# A nanobody against an archaeal Lrp/AsnC regulator

The starting design is a nanobody that sits across a helix and a neighbouring strand of its target, an Lrp/AsnC family transcriptional regulator from a Thermoprotei archaeon.

Target: MVEAYIHIRVETGKGPEVIKQLRALPEVKEVHPVTGPYDIIAKIEVTNTKALTELLVTKMHKIEGIRDTTTSIILD

Starting nanobody: EVQLVESGGGLVRAGGSLRLSCAASLRVFASRSLAAGWFRQDPGKEREFVAAISGFDGATSYPDSVKGRFTISKDNARNAVYLQMNNLKPEDTAVYYCAVGAIASSDVDDYAYWGQGTQVTVSS

Backbone model:
Amino acid sequence: MVEAYIHIRVETGKGPEVIKQLRALPEVKEVHPVTGPYDIIAKIEVTNTKALTELLVTKMHKIEGIRDTTTSIILD
Amino acid sequence: EVQLVESGGGLVRAGGSLRLSCAASLRVFASRSLAAGWFRQDPGKEREFVAAISGFDGATSYPDSVKGRFTISKDNARNAVYLQMNNLKPEDTAVYYCAVGAIASSDVDDYAYWGQGTQVTVSS
């Protein structure tokens, strides 16, 4: 089991739509708009690092309105 | 689906140089959440780690066998990853594969998407 935080920057005005799509994904356990250099933080759970790559490539990068993501894998 | 396509392989004499390129059908190499790697394989052997680069900070890693001779780099605007291979040796002869994963790793099992490979042949 791998847990990670995904920090997300969105195109202007796209935040609510992106949040809605993120919350619909079964791998995504929490989604919050945040202050600071990122617009959204999501917490995700996947089975392994290969599954993390598949989530990022097949689902996350297809969500219109996402400019950029940065992933932090939880080590504990 | 993401497709990875390697190019730039070929025949070169020992001591020569080649630059491999890997292009992707989706903007995976521009992502700070993804990592790229290069691996190589001789017939009948397991894939050997050659280089990795992190999308987050651009940190690179190499095994001792290629360190100082090979350089991995990426171009976010072109959505491409490169492997510059200098001072090539006959033992560098192999099929070279690019790969995409979530972490820059020497472990083949950490990569989800792979290219078809490009042949590099180094003659003495």

All structures and binding effects here are computed rather than measured. Numbering is sequential along each chain, not an antibody scheme.

On the target helix, binder V2, V28, L34 and Y113 gather around V57, while binder A102 meets L52 and T53. On the target strand, binder S33 hydrogen-bonds to T69, T70 and T71. Each mutant is compared with the parent, the best design so far.

## The helix and the strand

What do the binder mutations G101K+Y111K do?

Prediction: The mutant scores below the parent. Both CDR3 residues originally just graze the target helix, G101 at T53 and Y111 at K50. The mutant has no reliable pose, so repulsion between the new K111 and target K50 is only a guess.

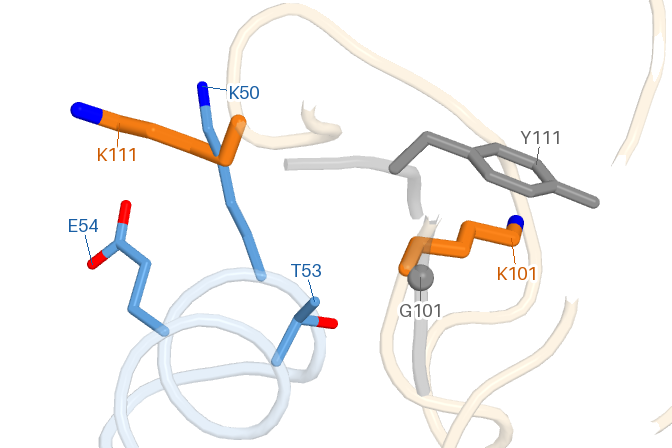
G101K+Y111K laid onto the parent's pose near target K50, T53 and E54, with old side chains gray, new ones orange and target residues blue. Here and below, any dashes link polar atoms that lie close in one sampled model; the text follows the consensus of the predictions, so the two can differ.

How does S33I+V100Y fare?

Prediction: The pair is predicted to impair binding. Isoleucine lacks the hydroxyl that S33 offers the target strand, and tyrosine adds bulk where V100 only brushes target T53. The model cannot place this mutant confidently, and either mutation could be responsible.

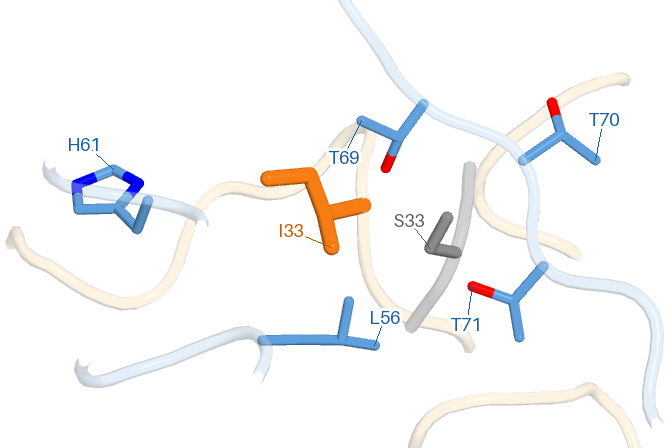
S33I near target L56, T69, T70 and T71.

What about S31D+S54D?

Prediction: This mutant scores far above the parent and replaces it. In CDR1, S31 hardly reaches target H61 and T69, whereas D31 lies against L56, T69 and T70 and hydrogen-bonds to T69 and T71. A carboxylate is a good acceptor for threonine hydroxyls.

The surrounding contacts shift too. Binder R27 bonds to the backbone of target R67, and A30 meets target H61 and pairs backbones with T69, while S33 gives up target L56 and T69. Position 54, in CDR2, has no lasting contact in either form.

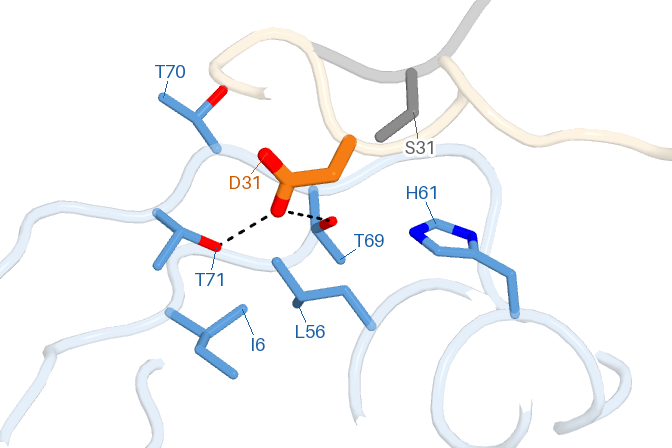
S31D near target L56, H61, T69, T70 and T71.

What is the effect of Y113L?

Prediction: The mutant scores about level with the parent, which stays. Y113 in CDR3 spans target T53, E54 and V57, while leucine keeps only V57. That hydrophobic contact may be enough in this setting.

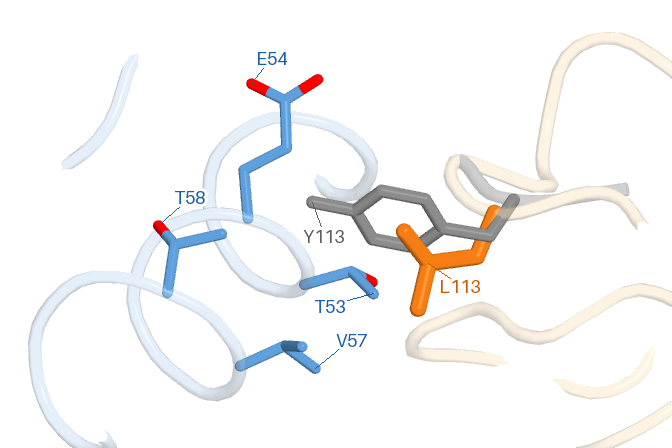
Y113L beside target T53, E54, V57 and T58.

## CDR1 along the strand

What happens with D31S?

Prediction: A large drop in modelled binding follows. Serine hydrogen-bonds to target H61 in place of T69 and T71. Binder R27 and A30 lose their new contacts, and S33 recovers its old ones. Since D54 is still present, this singles out D31 as essential to the earlier gain.

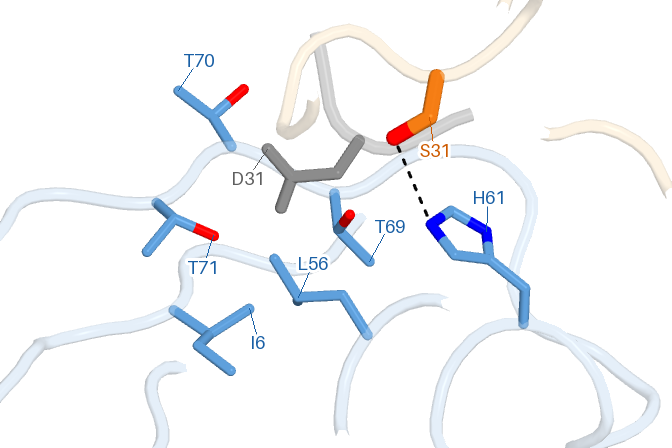
D31S near target L56, H61, T69 and T71.

How does A30H+S33D compare?

Prediction: It scores far below the parent. H30 retains alanine's contacts and adds a hydrogen bond to the backbone of target L56. D33 keeps serine's hold on target T71 and also touches T70. The contacts do not explain the loss, though burying larger polar groups may be costly.

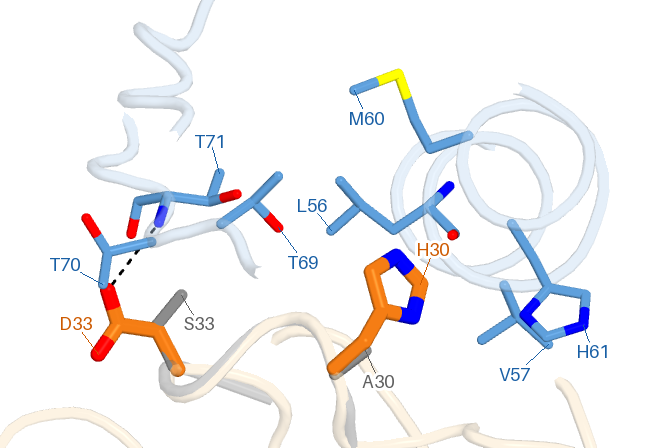
A30H+S33D near target L56, H61, T69, T70 and T71.

## CDR3 and CDR1 around the helix

What does D109L+Y111H do?

Prediction: These mutations are expected to impair binding greatly. Both original CDR3 residues lie at the fringe of target K50, and the mutant finds no dependable pose. Losing an acid near that lysine could matter, as could altered loop support.

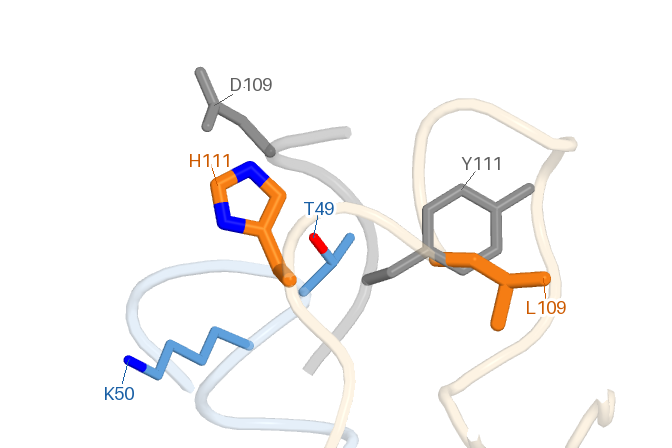
D109L+Y111H near target T49 and K50.

And L26K+G101R?

Prediction: The pair is predicted to improve binding and is carried forward. K26 rests against target H61, where leucine has no stable contact. R101 only skims target T49 and T53, but its neighbours gain packing: A102 on target T53 and I103 on target I73. Binder L34 also gains target V57, while A30, D31 and A112 each lose a packing contact. The loops may be settling into a better fit.

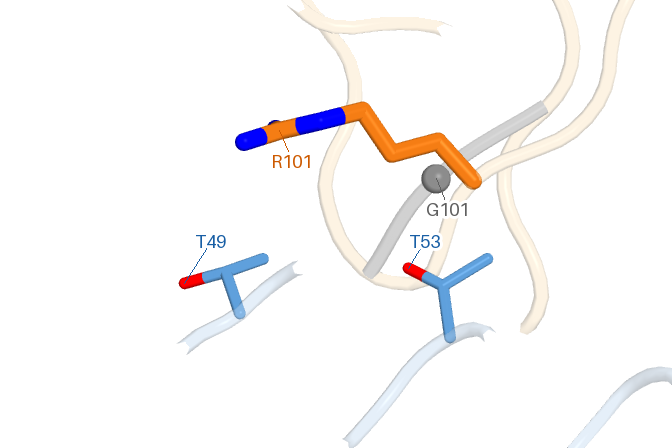
G101R near target T49 and T53.

What comes of A102Y+Y113N?

Prediction: The mutant falls far below the parent in score. Y102 reaches target T71 and I73 and bonds to their backbones, but no longer packs against T53. N113 keeps only target V57 of tyrosine's four helix contacts. Binder L34 loses target V57, and I103 loses T49 and I73. The new bonds seem a poor trade for that packing, though neither mutation is tested alone.

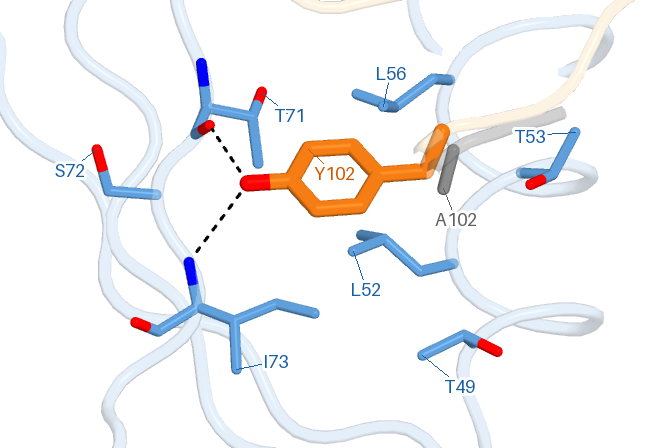
A102Y among target L52, T53, T71 and I73.

## The strand-facing positions

How does D31R fare?

Prediction: It scores far below the parent, with no trustworthy pose. Arginine is long, positive and a hydrogen-bond donor, so it probably cannot copy the way aspartate engages target T69 and T71. As with serine, the result suggests a preference for a short acceptor here.

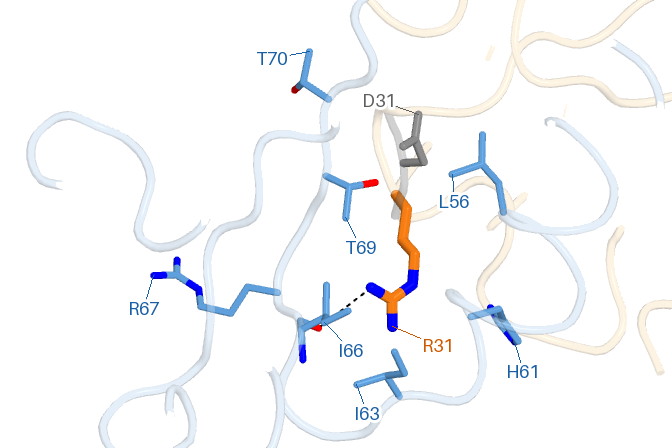
D31R near target L56, H61, R67 and T69.

What does F56A change?

Prediction: The mutant scores above the parent and takes its place. This CDR2 phenylalanine meets target T70 in the starting design but has no persistent contact in the parent. Alanine just grazes T70. Shedding an unused ring may help, but the contacts offer no clear reason.

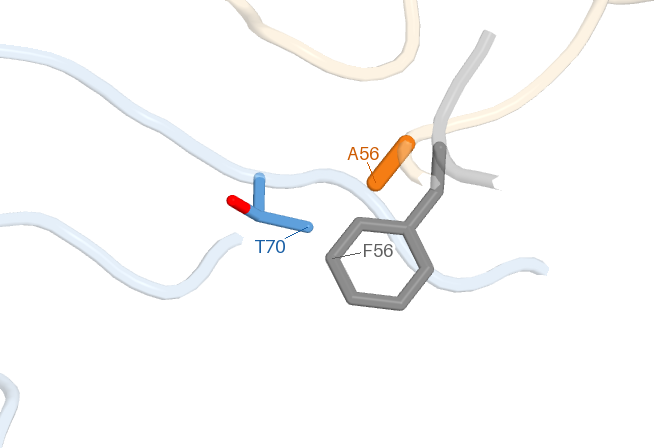
F56A near target T70.

## The helix face and the strand's approach

What about L34I+Y113L?

Prediction: Computed binding is much impaired. L34 covers target L56 and V57, whereas I34 reaches only L56, and L113 scarcely touches V57. Binder I103 also loses target T49, and added packing by D31 and A112 does not compensate. Y113L is neutral in an earlier parent, so the cause may be isoleucine's different branching or the combined uncovering of target V57.

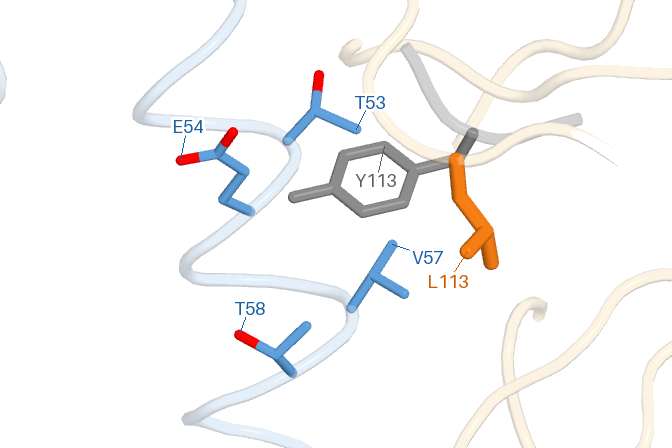
Y113L against target T53, E54, V57 and T58.

What is the effect of R27L?

Prediction: This mutant scores well below the parent, a large loss. R27 hydrogen-bonds to the backbone of target I66 and R67, where a loop enters the strand. Leucine's side chain cannot donate such bonds and merely brushes target H61, which probably costs CDR1 an anchor.

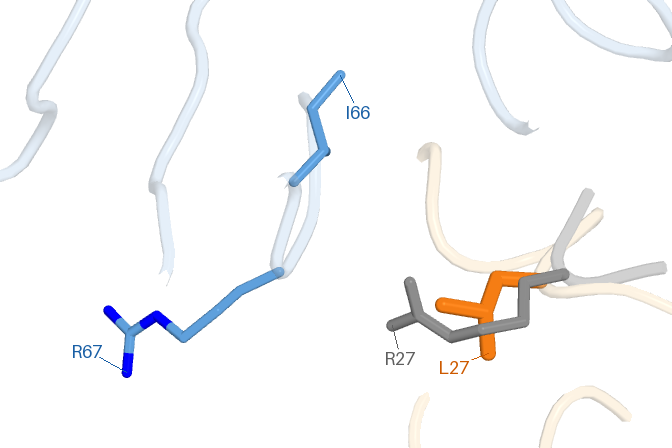
R27L near target I66 and R67.

## Loop positions at the rim

What happens with R101G?

Prediction: The reversion is predicted to impair binding. Neither residue makes much direct contact, yet with glycine, binder K26 loses target H61, L34 loses V57, and A102 trades T53 for T49. Binder D31 gains some packing. R101 therefore contributes, perhaps indirectly by steadying CDR3.

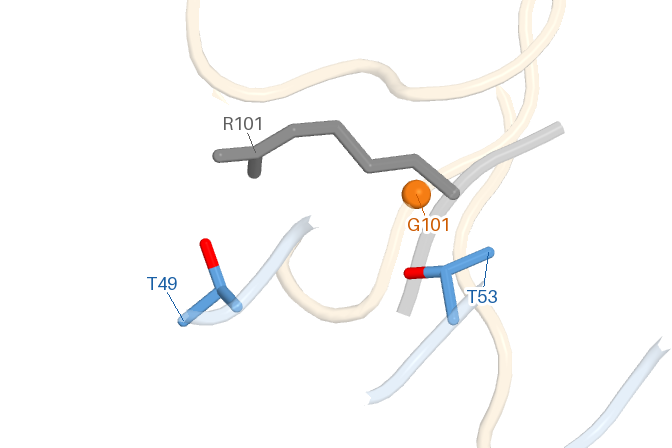
R101G near target T49 and T53.

How does A56G+I103T compare?

Prediction: It scores far below the parent. G56 loses alanine's faint contact with target T70. I103 packs against target T49 and I73, which the smaller, more polar threonine hardly reaches. That lost hydrophobic contact is a plausible cause, although the two mutations are not separated.

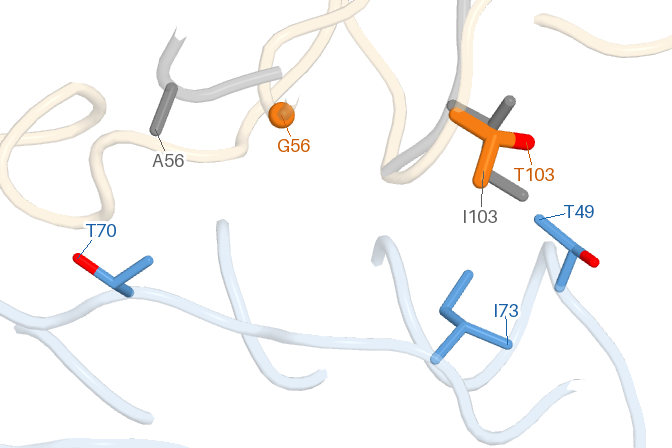
A56G+I103T near target T49, T70 and I73.

What does A30G+R101G do?

Prediction: The expected loss of binding is large, beyond that of R101G alone, which implicates A30G. The backbone bond from position 30 to target T69 disappears, and G101 only grazes target T53. Binder K26 loses target H61, R27 loses I66, and D31 stops packing on T69, while S33 returns to L56 and T69. Glycine's flexibility may let CDR1 slip.

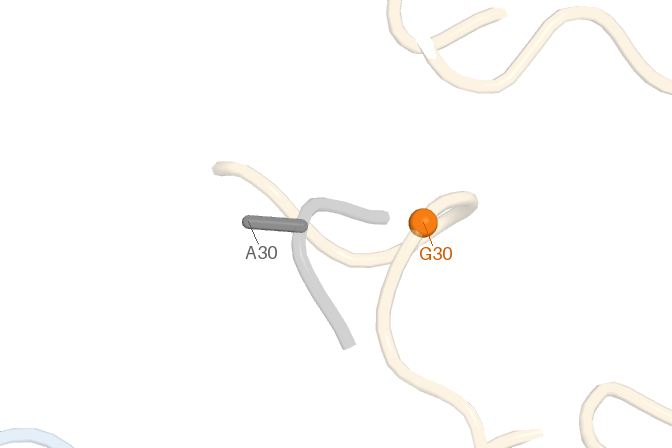
A30G with the old binder laid onto the new pose, where no target residue is close enough to be drawn.

## What this target wants

The best design carries L26K+S31D+S54D+F56A+G101R. It scores far above the start, and its modelled interface is confident.

Final nanobody: EVQLVESGGGLVRAGGSLRLSCAASKRVFADRSLAAGWFRQDPGKEREFVAAIDGADGATSYPDSVKGRFTISKDNARNAVYLQMNNLKPEDTAVYYCAVRAIASSDVDDYAYWGQGTQVTVSS

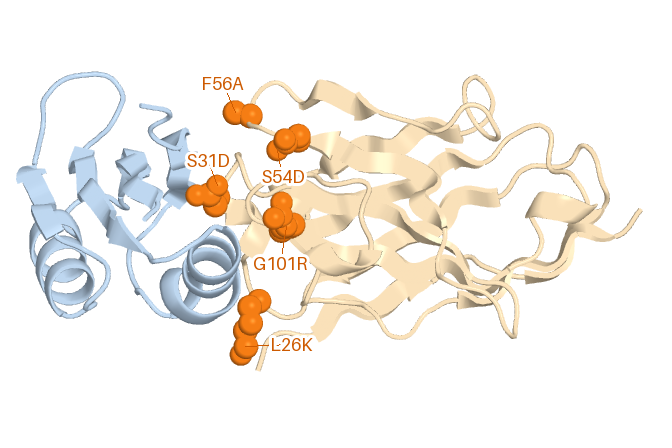
The whole final complex, with the target pale blue, the binder pale orange and side chains that differ from the start as orange spheres.

At the target strand, the predictions favor precise hydrogen bonding from CDR1. Binder D31 supplies a short acceptor for target T69 and T71, and R27 supplies donors for the backbone of target I66 and R67. Small A30 and S33 accompany them, and the backbones of A30 and R32 pair with target T69.

Along the target helix, they favor close, mostly hydrophobic packing. Binder V2, V28, L34 and Y113 surround target V57, A102 fits against target L52 and T53, and I103 bridges target T49 and I73. Arginine is preferred to glycine at binder position 101, and alanine to phenylalanine at 56, despite little direct contact.

The predictions argue against replacing D31 with serine or arginine, removing the donors of R27, putting glycine at position 30, or thinning the packing on the helix. Bulkier residues at binder positions 30, 33 and 102 also warrant caution: they appear only in paired mutants, but those score below their parents even when they add hydrogen bonds.